Substitutions in a nanobody modelled against a TrmB-domain protein

The starting design is a 119-residue nanobody (VHH) that has no reliably placed position on its target, a transcription regulator TrmB N-terminal domain-containing protein from the DPANN group. All structures here are computed, and every effect on binding is a prediction drawn from them, not a measurement.

Target sequence, possibly one domain of the protein: MDVQALRNLGLTEGEIKVYIALIRLGETTTGPLVDESGVSVSKVYVILDRLADKGLVSHIVRQKTKHFKAADPQRLIVYNKEKQEALKEQEKELQKLIPMLSLQEHTAMTEETAQVYDGLRGIQTARERTLKIMDKGDEMWIIGIAKTPYEGPMTPYFQDYHKRRYEKGIFCRYLYNNYANKHAVLSATYPLSEVRFMPPGLITHSWMEIYADTVTIGINKGKSFSVVIQNQEVANSFKIYSKLLWDMAAGFSARRKLKK

Starting nanobody: QVQLVESGGGLVQAGGSLRLSCAASGSDIRFYTMGWYRQAPGKQRELVATIFPSDFTYYADSVKGRFTISRDNAKNTVYLQMNSLKPEDTAVYYCRHRKSGSWGSYIYWGQGTQVTVSS

Residues are numbered sequentially along each chain, not by an antibody scheme. Each design makes one substitution in the current lead, initially the starting nanobody, and is compared with that lead.

F31I, in the nanobody's CDR1, ranks worse. It exchanges an aromatic ring for a smaller, branched hydrocarbon side chain. Neither version settles into a dependable pose, so no particular contact can be blamed.

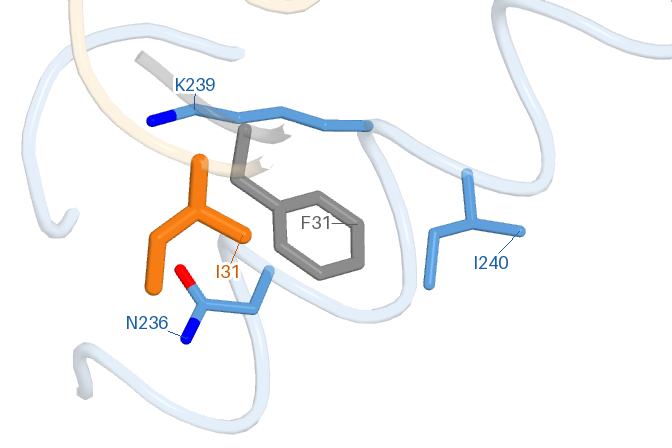
F31I beside target Asn236, Lys239 and Ile240, with the old side chain in gray, the new one in orange and target residues in blue. In every panel, a dashed line is a polar contact in that particular model; only those that persist from model to model count as bonds in the text.

F31G is predicted to diminish binding. Glycine removes the side chain altogether and loosens the backbone, and the placement remains uncertain. Taken with the isoleucine result, this suggests that the size or aromatic character of Phe31 is useful.

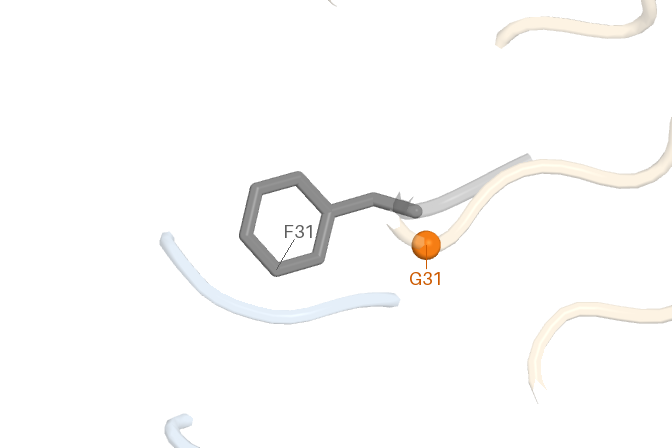
F31G, with the old binder laid onto the new pose and no target residue near enough to draw.

In CDR3, S100R is computed to be unfavorable. A small hydroxyl side chain becomes a long, positively charged one. The nanobody still has no well-defined position, leaving the effects of size and charge unresolved.

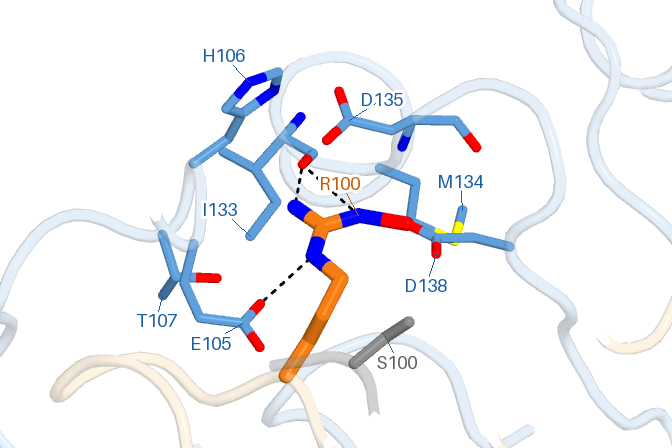
S100R with nearby target residues, including His106, Ile133, Asp135 and Asp138.

With T33I in CDR1, the modelled interaction gets weaker. Isoleucine keeps the branched shape of threonine but is larger and has no hydroxyl for hydrogen bonding. Either difference could matter, and the models are too uncertain to tell.

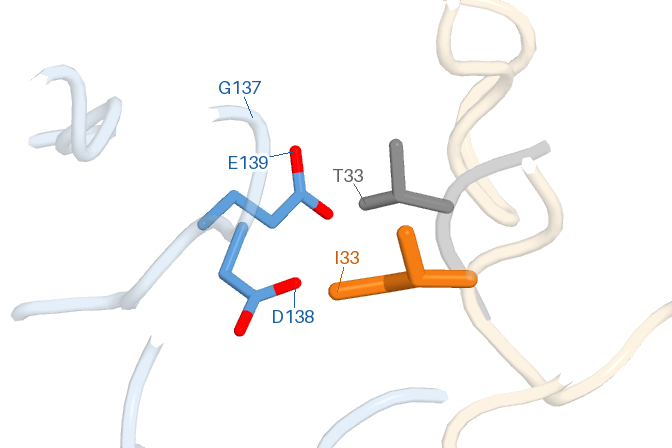
T33I next to target Gly137, Asp138 and Glu139.

Y32E, also in CDR1, ranks worse. It replaces an aromatic side chain with a negatively charged one, again without a trustworthy pose to explain the result. The starting nanobody remains the current lead.

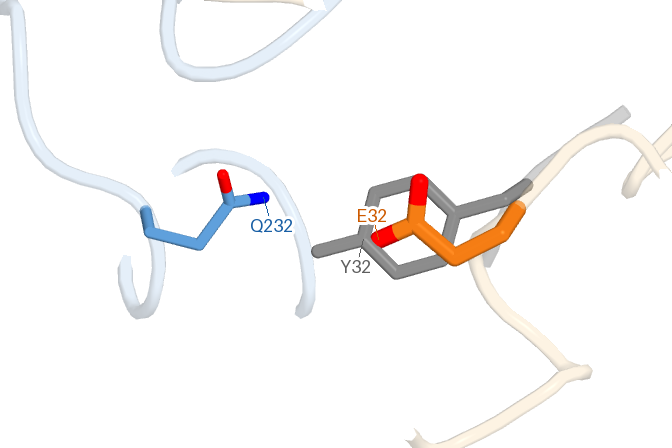
Y32E near target Gln232.

W103R, in CDR3, is predicted to boost binding and becomes the current lead. The nanobody now takes a defined position, with Arg103 resting against target Met109. A flexible, charged side chain may be easier to accommodate here than the rigid indole of tryptophan, although this one contact hardly explains why the whole complex settles.

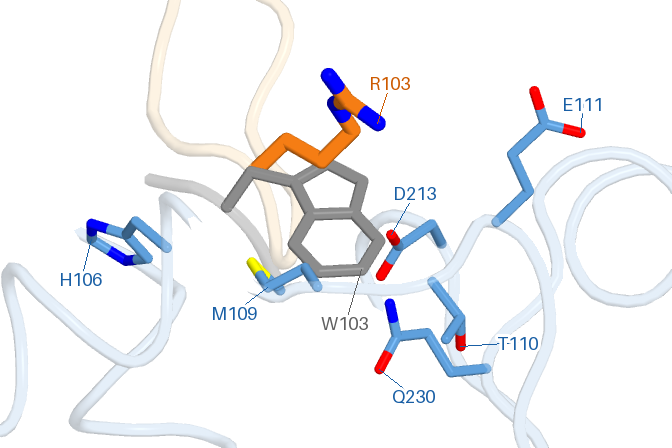
W103R among target His106, Met109, Thr110, Glu111, Asp213 and Gln230.

The CDR2 substitution D55T weakens the modelled interaction. In the current lead, Asp55 lies against Lys243 on a target helix and forms a salt bridge with it. Threonine is neutral and cannot supply that pairing, which plausibly explains why the pose becomes uncertain.

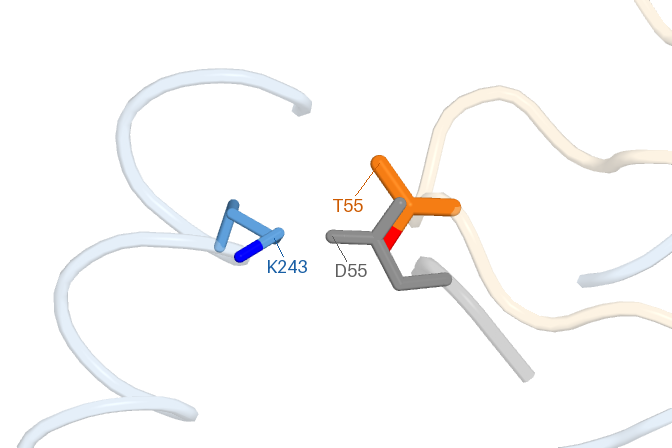
D55T opposite target Lys243.

S102L, in CDR3, is computed to be unfavorable. Ser102 hydrogen-bonds to target Arg129, Asp213 and Gln230, packs against Gln230, and makes a further bond to Asp213 involving the backbone. With leucine, the nanobody can no longer be placed reliably. A bulky nonpolar group seems poorly suited to a site where a small hydroxyl serves several polar partners.

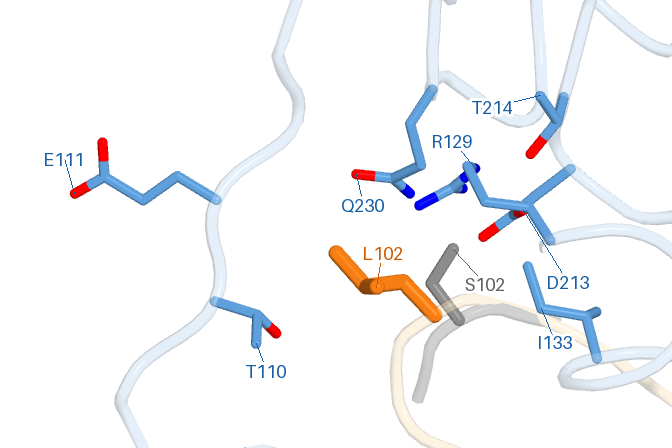
S102L surrounded by target residues, including Arg129, Ile133, Asp213, Thr214 and Gln230.

R30W in CDR1 ranks worse. Arg30 only grazes target Ile240, yet the tryptophan design loses its defined position. So slight a contact does not account for the outcome; the lost charge or an effect of the large ring on the loop might contribute.

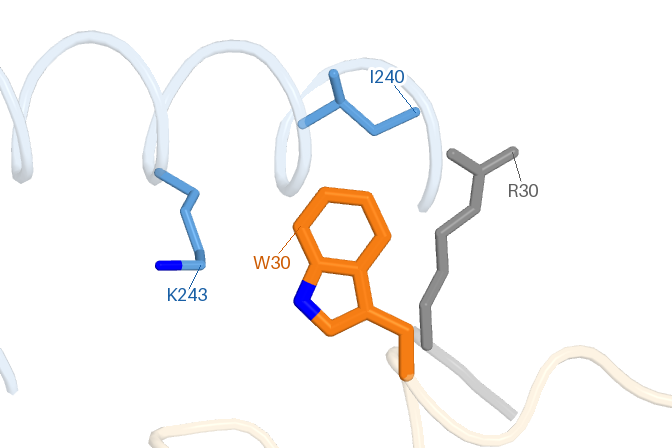
R30W near target Ile240 and Lys243.

S100I is predicted to diminish binding. Ser100 hydrogen-bonds to Asp138 in a target loop, whereas Ile100 only packs against Asp138 and Ala212. Elsewhere, nanobody Thr33 loses its hydrogen bond to the backbone of target Gly137, Ser102 stops packing on target Gln230, and Arg103 leaves target Met109. The larger side chain appears to disturb its neighbors as well as forfeit a bond. Since arginine also ranks worse here, a small polar residue seems the better fit.

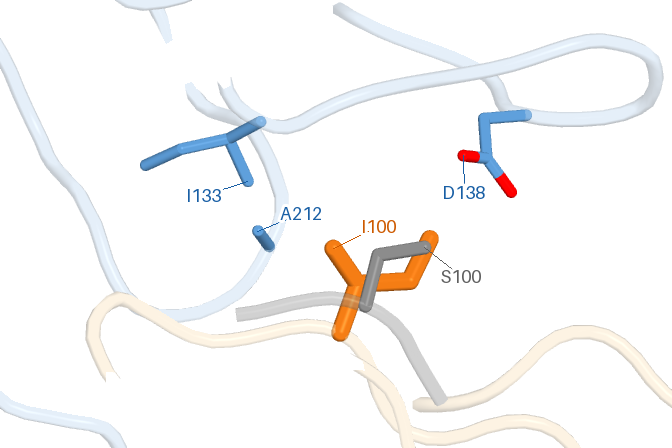
S100I beside target Ile133, Asp138 and Ala212.

With S54L in CDR2, the modelled interaction gets much weaker. Ser54 sits on the target's strands, hydrogen-bonding to Glu139 and Arg173, making an additional backbone-mediated bond to Glu139, and packing against Trp141 and Arg173. The leucine design has no dependable pose. A serine hydroxyl can both donate and accept hydrogen bonds, which suits a place between an acid and a base; leucine's side chain does neither and probably crowds the site.

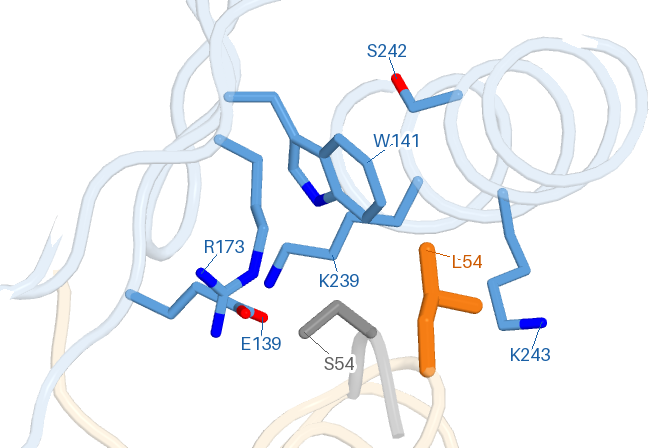
S54L, with the variant laid onto the earlier design's pose, near target residues including Glu139, Trp141 and Arg173.

F52N, also in CDR2, is computed to be unfavorable. Phe52 packs against target Gly137, Glu139 and Phe171, and with asparagine the placement becomes doubtful. A short polar amide is likely a poor replacement for the nonpolar surface that meets the ring of Phe171.

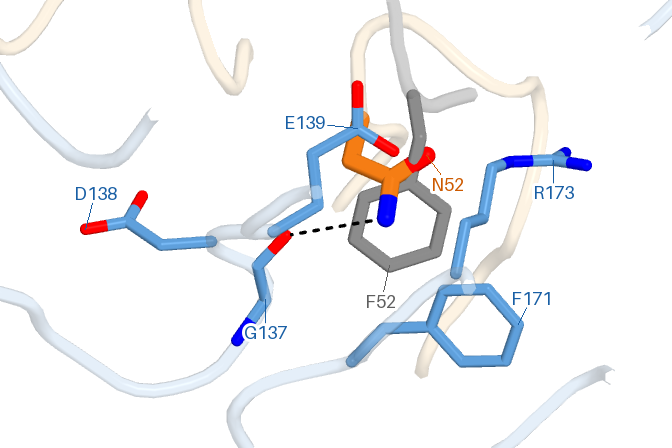
F52N with target Gly137, Asp138, Glu139, Phe171 and Arg173.

G101T, in CDR3, ranks better and is carried forward with W103R as the current lead. Gly101 lightly brushes target Ile133, Ala212 and Asp213; Thr101 does the same and also just reaches Gln232. Meanwhile, Ser102 loses its hydrogen bond to target Gln230, and Arg103 no longer packs on target Met109, so neither contact appears essential. These changes do not explain the gain. One possibility is that threonine, being less flexible than glycine, steadies the loop.

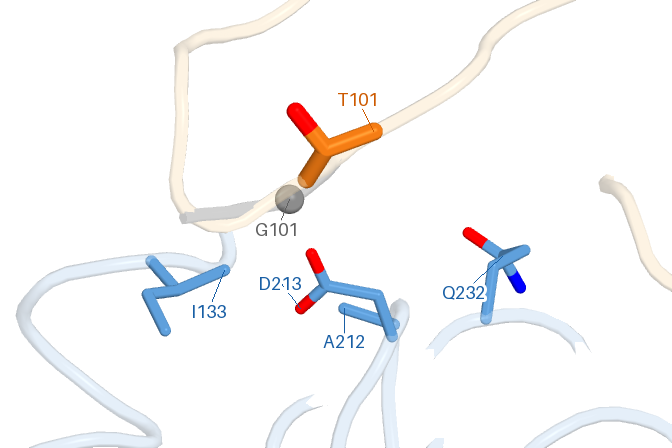
G101T near target Ile133, Ala212, Asp213 and Gln232.

S102Q is predicted to diminish binding greatly. Gln102 keeps the backbone hydrogen bond with target Asp213 and the packing on Gln230. It adds a backbone bond with His106, a hydrogen bond to Thr214, and packing against Met109 and Ile133, but gives up the serine's side-chain bonds to Arg129 and Asp213. The new contacts evidently do not compensate. As both leucine and glutamine rank below serine, polarity alone seems insufficient, and the site probably needs a short side chain that places its hydroxyl precisely.

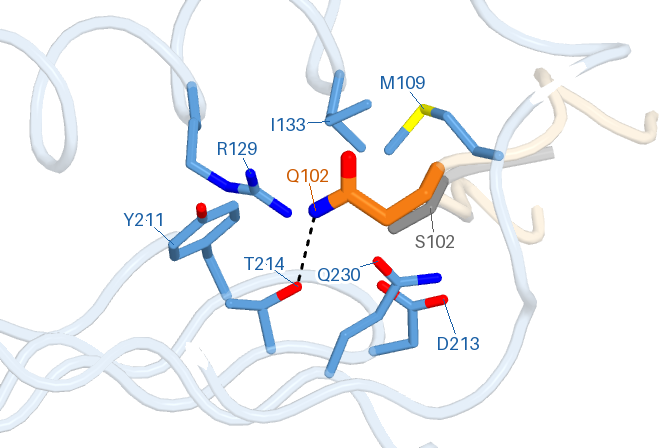
S102Q among target residues including Met109, Arg129, Ile133, Asp213, Thr214 and Gln230.

With F52L, the modelled interaction gets much stronger, and the substitution joins the current lead. Leu52 keeps the packing against target Glu139 and Phe171 but no longer touches Gly137. Elsewhere, nanobody Tyr58 now packs on Phe171, and nanobody Arg98 gains a salt bridge with target Asp135. Leucine preserves the nonpolar character that asparagine lacks, while its smaller size may let the neighboring residues come closer than phenylalanine allows.

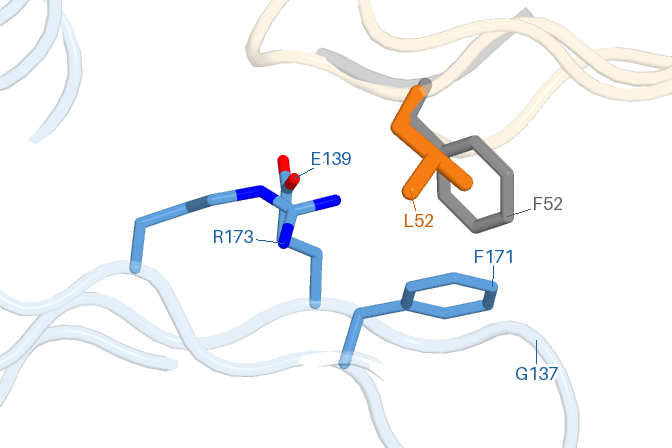
F52L beside target Gly137, Glu139, Phe171 and Arg173.

The best design overall carries F52L, G101T and W103R. It ranks far better than the starting nanobody, and its interface is predicted with confidence.

Final nanobody: QVQLVESGGGLVQAGGSLRLSCAASGSDIRFYTMGWYRQAPGKQRELVATILPSDFTYYADSVKGRFTISRDNAKNTVYLQMNSLKPEDTAVYYCRHRKSTSRGSYIYWGQGTQVTVSS

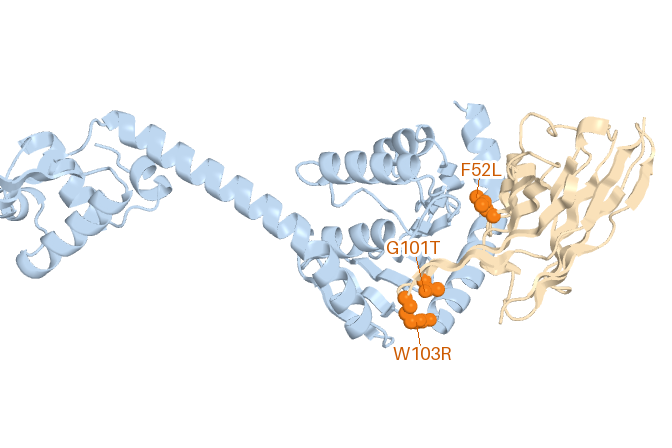
The whole final complex, with the target in pale blue, the nanobody in pale orange and the side chains that differ from the start as orange spheres.

Against the target's strands, the predictions favor a CDR2 that combines nonpolar packing with a small hydrogen-bonding residue. Nanobody Leu52, Phe56 and Tyr58 gather around target Phe171, Pro53 rests on Glu139, and Ser54 bonds to Glu139 and Arg173. Position 52 does best with a medium-sized hydrophobic side chain, and position 54 with serine. On the target's helical surface, the models favor an acid at nanobody position 55 to pair with Lys243, and a phenylalanine at 31, which in the final design packs on Asn236, Lys239 and Ile240.

The acidic target loops are met by small hydroxyl residues and a positive charge. Nanobody Thr33 bonds to the backbone of Gly137, Ser100 to Asp138, and Ser102 to Asp213 and the helical Arg129, while Arg98 forms salt bridges with Asp135 and Asp138. Threonine at 101 and arginine at 103 are also favored, and Arg30 and Tyr32 rank above the one alternative tried at each, though contacts explain these preferences poorly. The predictions argue against larger side chains at 33, 54, 100 and 102, even when they add contacts, and against removing the charge at 55, shrinking the side chain at 31, or placing a short polar amide at 52.